Interviewer: An aspartate in a loop stands out at this site on an N-acetyltransferase from Bacteroidota, lying beside a helix bearing two glutamates. The target is: MTDQYIFTSARLGFRAWRPTDIVPMAAINADAEVMEFFPDTKTLAETEEFIVRMQQQQGDKGYCYYAVDVLSSGLFIGFIGLCYQTYDAPFTPCTDIGWRLHKQVWGMGYATEGAERCLEYGLNDLRLKEIYAIAPKINTRSVQVMNKIGMQKVGEFQHPLLVGDDRLRDCVVYKT

The starting nanobody, numbered sequentially along its chain, is: EVQLVESGGGLVQAGGSLRLSCVASGITAGLGYMAWYRQPPGNERDWVATISRLRTFYADSVKGRFTVSRDNAKNTLYLQMNSLEPEDTATYYCWDVDRQIWGQGTLVTVSS

Predicted structure:
């Protein structure tokens, strides 16, 4: 097997997306519990488009929401990483941090471990000035991760891409 | 690349109906999370309606009068506008929320 990890944490490897990731990522995106705080689950074709966008951003910016494996098993578990955001908000354009992991690996501290490592990589190796995290207020699991990795709440806002969705539109914003 | 083209605008009398279309080209994943906006003359764009695969949402000003729908086989978004009022006069735009792409707009004029 070729070495494909851009960087690692204690248990996780962070890498570029590959065609073989499409099916397992689509399974994650089809899970209603994983996607509870998004407007819809995503189809296979929508997942392919997302992967292409992440590959393009990796080329353009030098970062993306990385594909993540558990190092000991090689198991793909979803993504943790960094994304450039340009929607219309007081803090954009910005680089955010985000994660989405297979439900079967929840509760193992992987999101916290991986997100903390991505902040370190972004600030130190990529020399980013600051990193943001955004989630609907009701996504308490993700907000707990933001707090655990040392980010600070800097505001609340109505997400411009979620107009009309009263459940999701009220978001919190955290930063490093 | 993805493009959105609206059509179906025109002049209609108050109380009338009109159906707008927004055809998406250059997409392979189909229509996702889509919206209609309108821009009254001399004003900013206002949200009208949003449609995902599972849900629809409407601005209060159009609830009960306007219906958003889609035909995925044609990659086309629709806005059925009934009981039109002069205040509905605007250029109507479709918006691909996920891809953040606007259409070019279609003008609707509602005469009194």
């Amino acid at each position: 097997m070729t070495d494909q990890y851009i960087f690692t944490s204690a248990r996780l490897g962070f890498r570029a997306w590959r065609p073989t990731d499409i099916v397992p990522m689509a399974a994650i995106n089809a899970d209603a519990e994983v996607m509870e705080f998004f407007p819809d689950t995503k189809t296979l074709a929508e997942t392919e488009e997302f992967i292409v966008r992440m590959q393009q951003q990796q080329g353009d910016k030098g970062y993306c929401y990385y594909a993540v494996d558990v190092l000991s098993s090689g198991l793909f578990i979803g993504f943790i990483g960094l994304c450039y955001q340009t929607y219309d908000a007081p803090f954009t354009p910005c680089t955010d941090i985000g994660w989405r992991l297979h439900k079967q690996v929840w509760g193992m501290g992987y999101a916290t471990e991986g997100a903390e490592r991505c902040l370190e990589y972004g600030l130190n190796d990529l020399r980013l000035k600051e990193i943001y995290a955004i989630a609907p207020k009701i996504n308490t699991r993700s907000v707990q991760v933001m707090n655990k990795i040392g980010m600070q709440k800097v505001g609340e806002f109505q997400h411009p891409l979620l107009v009309g969705d009263d459940r999701l539109r009220d978001c919190v914003v955290y930063k490093t | 690349e993805v493009q959105l083209v609206e059509s179906g605008g025109g002049l209609v009398q108050a109380g009338g109906s009109l159906r707008l279309s927004c055809v998406a080209s250059g997409i392979t994943a189909g229509l996702g999370y889509m919206a209609w906006y309108r821009q009254p003359p001399g004003n900013e764009r206002d949200w009208v309606a949003t449609i995902s695969r599972l849900r629809t949402f409407y601005a209060d000003s159009v609830k009960g009068r306007f219906t958003v729908s889609r035909d995925n086989a044609k990659n086309t978004l629709y806005l059925q506008m009934n009981s039109l009022e002069p205040e509905d006069t605007a250029t109507y735009y479709c918006w691909d929320v996920d891809r953040q792409i606007w259409g070019q707009g279609t003008l609707v004029t509602v005469s009194s």

Where do they meet?

Designer: That aspartate, the target's Asp40, faces the binder's CDR2. CDR1 and CDR3 reach the helix at Glu46 and Glu49, while CDR2, CDR3 and the framework meet the loop from Leu161 to Asp165. All structures and outcomes here are computed, not measured.

Interviewer: What do the binder mutations Ser52Gly and Arg53Pro do to affinity?

Designer: They reduce predicted affinity sharply, leaving no reliable pose. In CDR2, Ser52 and the Arg53 backbone hydrogen-bond to the target's Asp40, and Arg53 also binds Thr41 and Glu46. Proline lacks both a backbone NH and a charge, so it may be the costlier mutation.

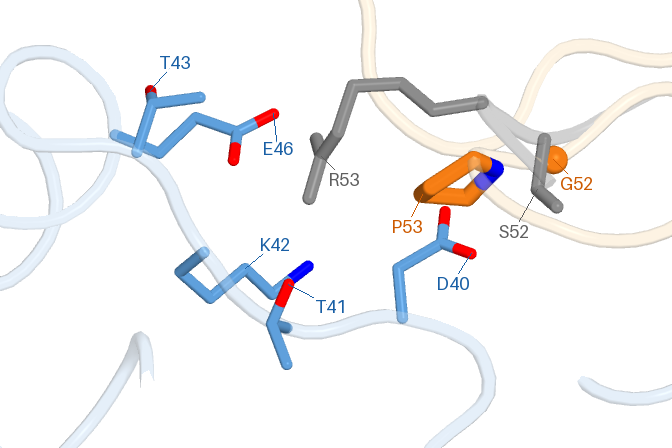
Ser52Gly and Arg53Pro are laid onto the earlier pose near Asp40, Thr41 and Glu46, with old side chains gray, new ones orange and target residues blue. Dashes in these pictures mark polar contacts in a single prediction; the text follows the consensus of the predictions, so the two can differ.

Interviewer: Would ordering Tyr33Arg with Asp98Glu give me a better binder?

Designer: Yes, a better predicted binder, and it becomes the parent sequence. In CDR1, Arg33 keeps tyrosine's packing against the target's Pro39 and adds a hydrogen bond to the Leu161 backbone. In CDR3, Glu98 preserves the salt bridge to Lys42. Arg53 loses its backbone bond to Asp40. Arginine's reach may explain the gain, though neither mutation is isolated.

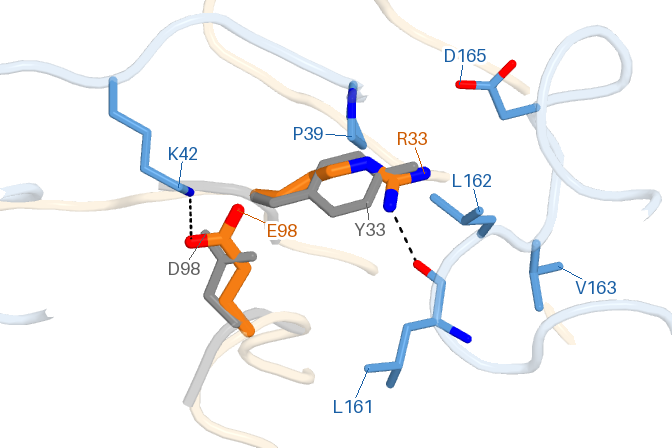
Tyr33Arg and Asp98Glu are shown with the target's Pro39, Lys42 and Leu161.

Interviewer: Should Val97Phe with Gln100Arg be considered a gain-of-binding mutant?

Designer: No, predicted binding is about neutral, so the parent sequence stays. In CDR3, Phe97 adds the target's Val163 to its Leu161 contact, while Arg100 trades packing on Tyr87 and Leu161 for a hydrogen bond to Gln85. Arg53 also lets go of Thr41. Gains and losses may cancel.

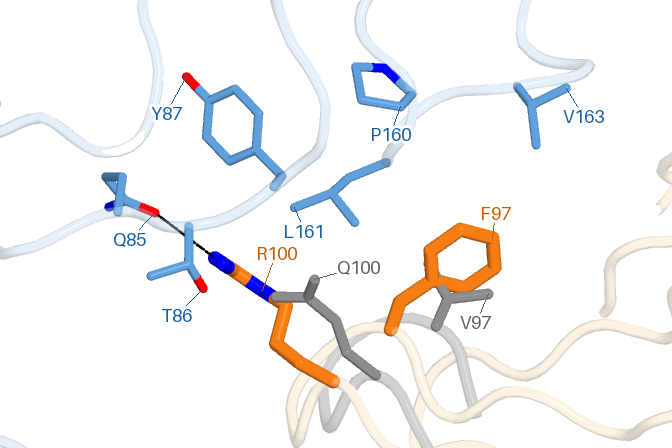
Val97Phe and Gln100Arg are shown with the target's Gln85, Tyr87, Leu161 and Val163.

Interviewer: Before I order Ser52Phe, Arg53Asp and Val97Ile together, do they hurt binding?

Designer: Yes, predicted binding suffers badly, and no dependable pose emerges. The original residues contact the target's Asp40, Thr41 and Leu161, respectively. Plausibly, phenylalanine crowds Asp40 and the new aspartate is repelled by this acidic patch.

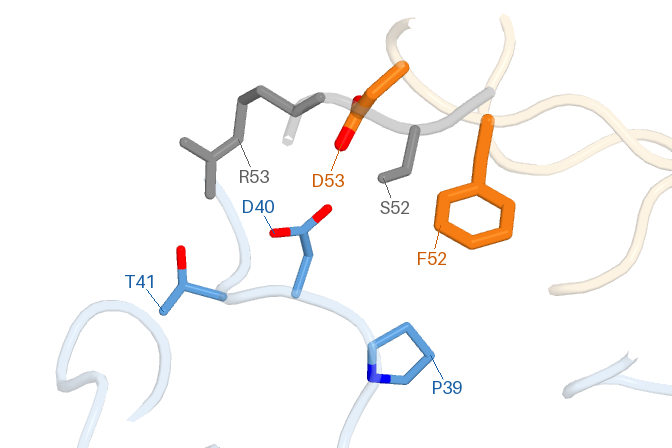
Ser52Phe and Arg53Asp are shown with the target's Pro39, Asp40 and Thr41.

Interviewer: Sort Leu54Arg, Phe57Tyr and Glu98Asn, as one mutant: stronger, weaker or no change?

Designer: Essentially no predicted change, and it isn't kept. In CDR2, Arg54 turns a glancing contact with the target's Asp40 into a salt bridge, and Tyr57 rests on Gly164 and Asp165 as phenylalanine does. The binder's Arg55 also leaves the like-charged Arg167. But Asn98 gives up the Lys42 salt bridge and Arg53 loses Thr41, perhaps offsetting those gains.

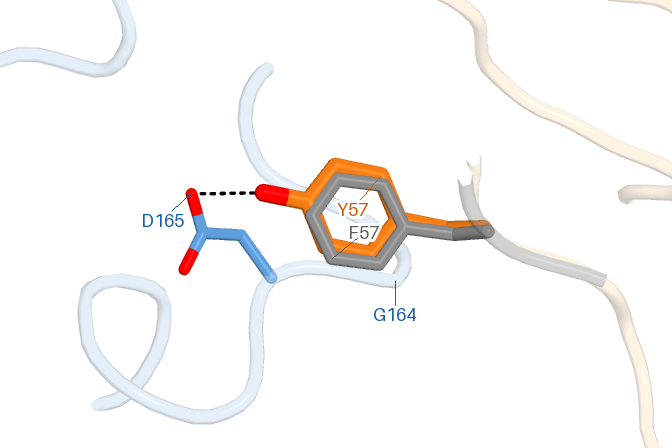
Phe57Tyr is shown with the target's Gly164 and Asp165.

Interviewer: How do Arg33Asn, Arg53His and Leu54Tyr affect affinity?

Designer: Predicted affinity falls steeply, with no trustworthy pose. The arginines hydrogen-bond to the target's Leu161 and Thr41, and shorter replacements may not reach. Tyrosine also adds bulk where Leu54 only grazes Asp40.

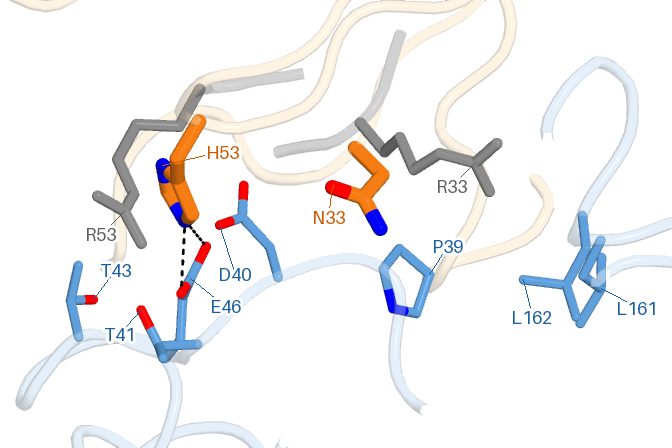
Arg33Asn and Arg53His are shown with the target's Pro39, Thr41 and Leu161.

Interviewer: Would Leu31Ser with Phe57Gly be a better binder to order?

Designer: No, a far worse one by prediction, without a credible pose. Leu31 in CDR1 only brushes the target's Glu46, but Phe57 covers Gly164 and Asp165. Losing that ring probably matters, although leucine may also support its own loop.

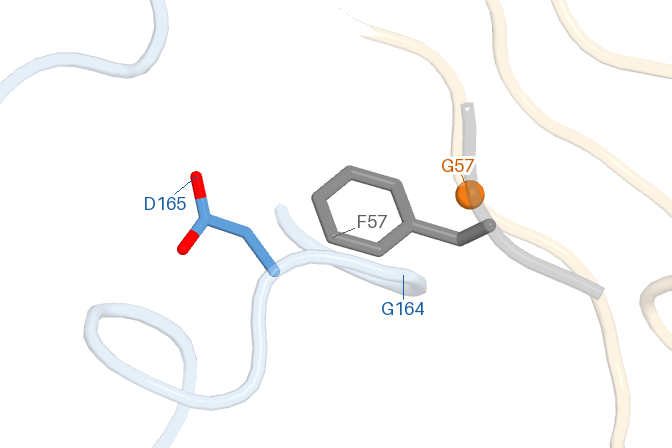
Phe57Gly is shown beside the target's Gly164 and Asp165.

Interviewer: Does the mutant with Ser52Gly, Phe57Tyr and Glu98Asp gain binding?

Designer: Yes, it gains predicted binding and becomes the parent sequence. Tyr57 keeps the ring packing and now hydrogen-bonds to the target's Asp165. Gly52 gives up serine's bond to Asp40, but Arg53 regains its backbone bond there and Leu54 packs against it, perhaps because glycine lets the loop settle. Asp98 no longer holds Lys42. Since Tyr57 also appears in a neutral mutant, the credit belongs to the combination.

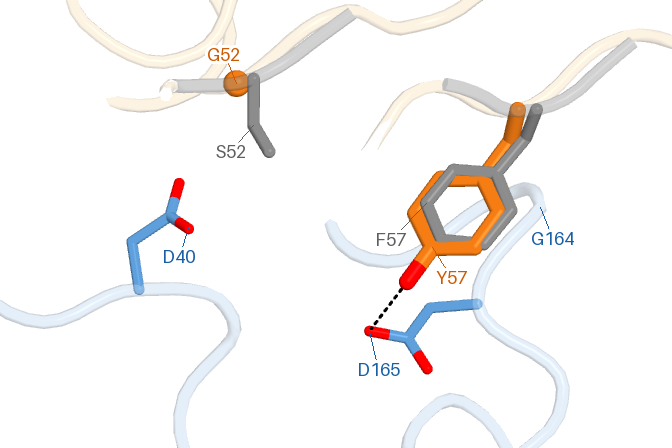
Ser52Gly and Phe57Tyr are shown with the target's Asp40, Gly164 and Asp165.

Interviewer: Before Leu54Met with Gln100Ser goes on my order sheet, does it hurt binding?

Designer: Yes, heavily, in the prediction. Leu54 packs against the target's Asp40 and bonds to it through the backbone, whereas methionine hardly reaches it. Ser100 loses Tyr87 and Leu161, probably being too short. New packing of the binder's Trp95 on Leu161 apparently cannot compensate.

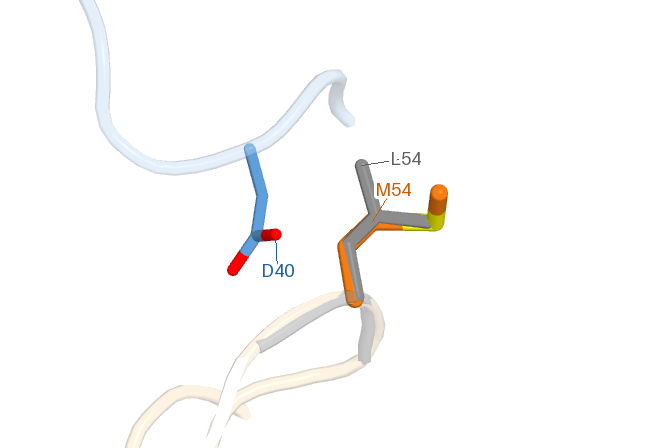
Leu54Met is shown with the target's Asp40.

Interviewer: Which bin takes Ala29His with Gln100Ser: stronger, weaker or unchanged?

Designer: Much weaker, as modelled, with no convincing pose. Ala29 in CDR1 nestles against the target's Ala45, Glu46 and Glu49, with a backbone hydrogen bond to Glu49. Histidine may not fit, but shortening Gln100 could also be responsible.

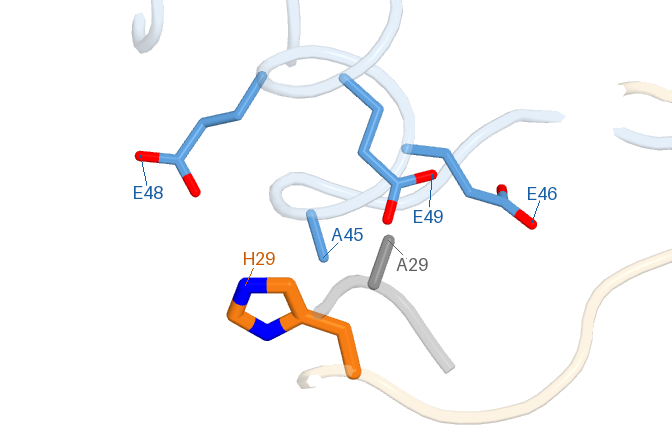
Ala29His is shown with the target's Ala45, Glu46 and Glu49.

Interviewer: What happens to affinity with Leu31Ala, Arg53Lys and Arg99Gln?

Designer: Predicted affinity drops greatly. Lys53 retains the target's Thr41 and Glu46 but loses the backbone bond to Asp40 and packing on Thr43. In CDR3, neutral Gln99 forfeits the Glu49 salt bridge. Ala31 skims Glu46 as leucine does, yet Ala29 loses its helix packing and Asp98 nears the like-charged Glu46. The hold on the helix seems to loosen.

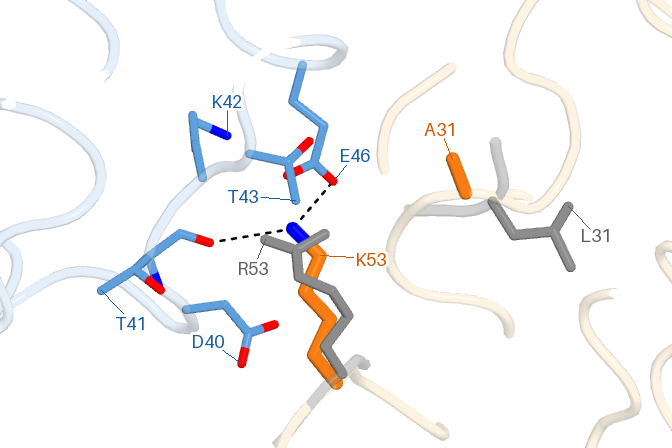
Leu31Ala and Arg53Lys are shown with the target's Asp40, Thr41, Thr43 and Glu46.

Interviewer: Would ordering Thr28Ser, Gly52Asp and Leu54Tyr improve on what I have?

Designer: No, expect a much worse binder. Ser28 in CDR1 turns a faint contact with the target's Glu49 into a hydrogen bond. However, Asp52 makes no steady contact, and Tyr54 packs on Asp40 without leucine's backbone bond. An acid near Asp40 may push the loop away.

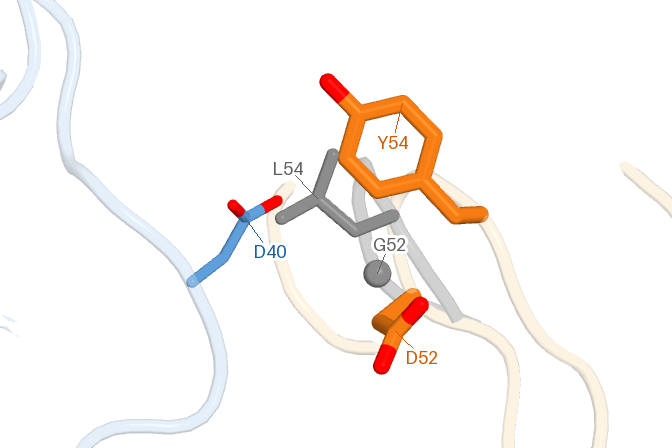
Gly52Asp and Leu54Tyr are shown with the target's Asp40.

Interviewer: Do Arg33Val, Gly52Lys and Leu54Ile count as a gain of binding?

Designer: No, they bring a large predicted loss and no reliable pose. Valine cannot supply arginine's hydrogen bond to the target's Leu161. Lysine and branched isoleucine may disturb the fit around Asp40, even though lysine's charge looks suitable.

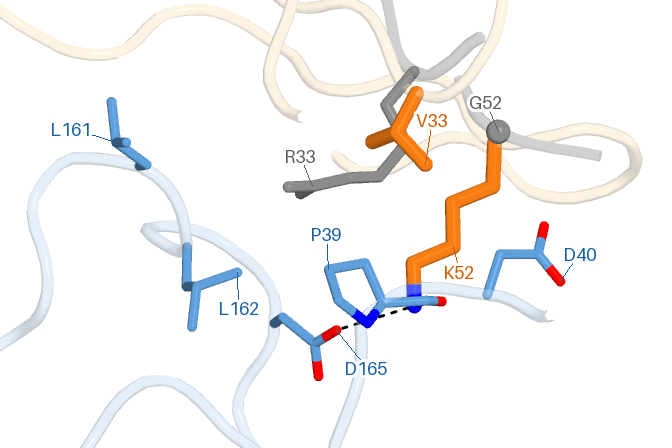
Arg33Val and Gly52Lys are shown with the target's Pro39, Asp40 and Leu161.

Interviewer: If I order Ala29Ser, Val97Phe and Arg99Asn together, does binding suffer?

Designer: Yes, predicted binding suffers severely, and the pose is uncertain. Phe97, by the target's Leu161, is tolerated in an earlier mutant. That points tentatively to the helix, where Ala29 packs and Arg99 pairs with Glu49, a salt bridge asparagine cannot make.

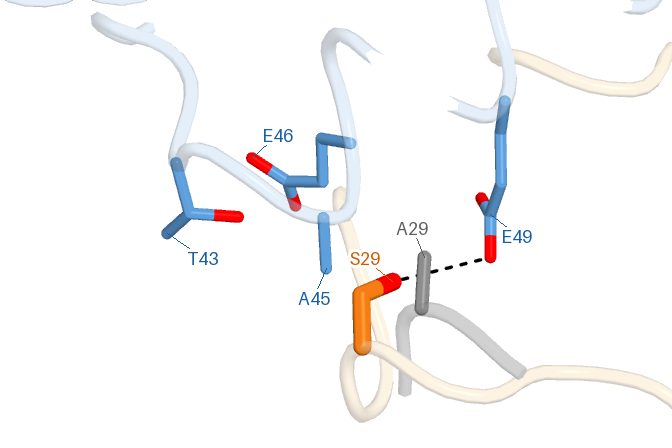
Ala29Ser is shown with the target's Ala45, Glu46 and Glu49.

Interviewer: Is Thr28Gln with Val97Tyr stronger, weaker or unchanged?

Designer: Far weaker, by prediction. Residue 28 remains marginal at the target's Glu49, and Tyr97 still packs on Leu161, but Gln100 loses that leucine. Asp98 regains Lys42 while approaching the like-charged Glu46. These shifts don't fully explain so large a drop.

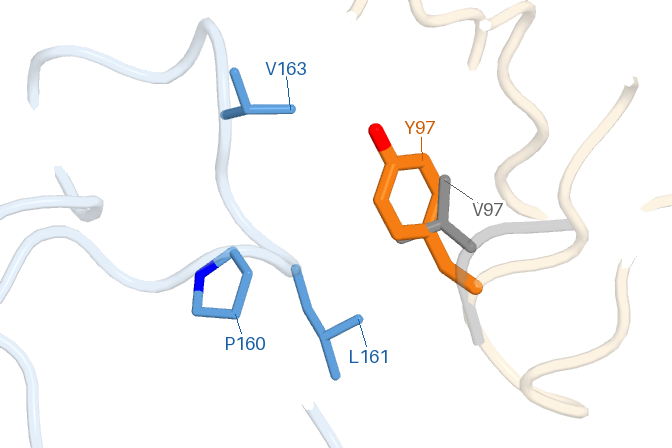
Val97Tyr is shown with the target's Pro160, Leu161 and Val163.

Interviewer: What do Ala29Leu, Gly52Gln and Tyr57Phe do to affinity?

Designer: They reduce predicted affinity greatly, with no dependable pose. Larger side chains may crowd the target's helix and Asp40, while phenylalanine lacks the hydroxyl to bond with Asp165.

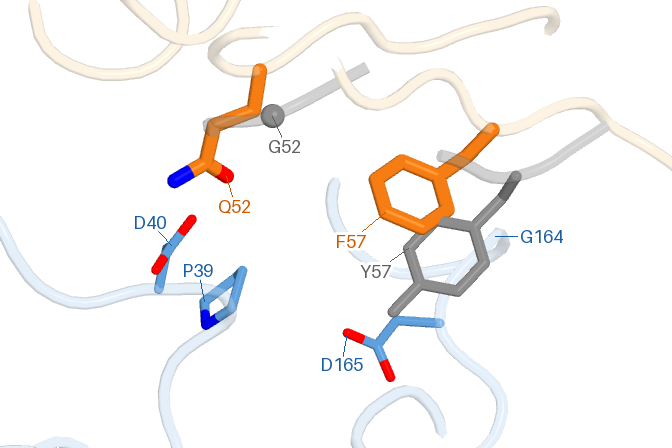
Gly52Gln and Tyr57Phe are shown with the target's Asp40, Gly164 and Asp165.

Interviewer: Which design comes out best?

Designer: The one carrying Tyr33Arg, Ser52Gly and Phe57Tyr, with residue 98 back at aspartate. It is predicted to bind far better than the start, with moderate confidence in its interface: EVQLVESGGGLVQAGGSLRLSCVASGITAGLGRMAWYRQPPGNERDWVATIGRLRTYYADSVKGRFTVSRDNAKNTLYLQMNSLEPEDTATYYCWDVDRQIWGQGTLVTVSS

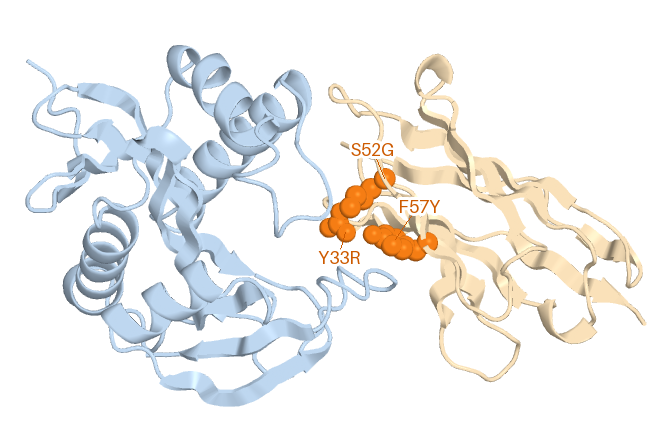
The whole final complex shows the target in pale blue and the binder in pale orange, with side chains that differ from the start as orange spheres.

Interviewer: So what does this target want from a binder?

Designer: The predictions favor arginines at binder positions 53 and 99, pairing with the target's Glu46 and Glu49, and small Ala29 against that helix. Around Asp40, they favor Gly52, with Arg53 and Leu54 making backbone bonds. Along the target's Leu161 to Asp165 loop, they favor Arg33 reaching the backbone, Tyr57 packing and hydrogen-bonding, and Val97, Gln100 and framework Trp47 providing packing. A salt bridge to Lys42 appears dispensable.

They disfavor larger residues at 29, bulk at 52, acids near Asp40, losing those arginines, and trimming 57 or 100. Because the mutations all come in groups, each single-position preference remains an inference.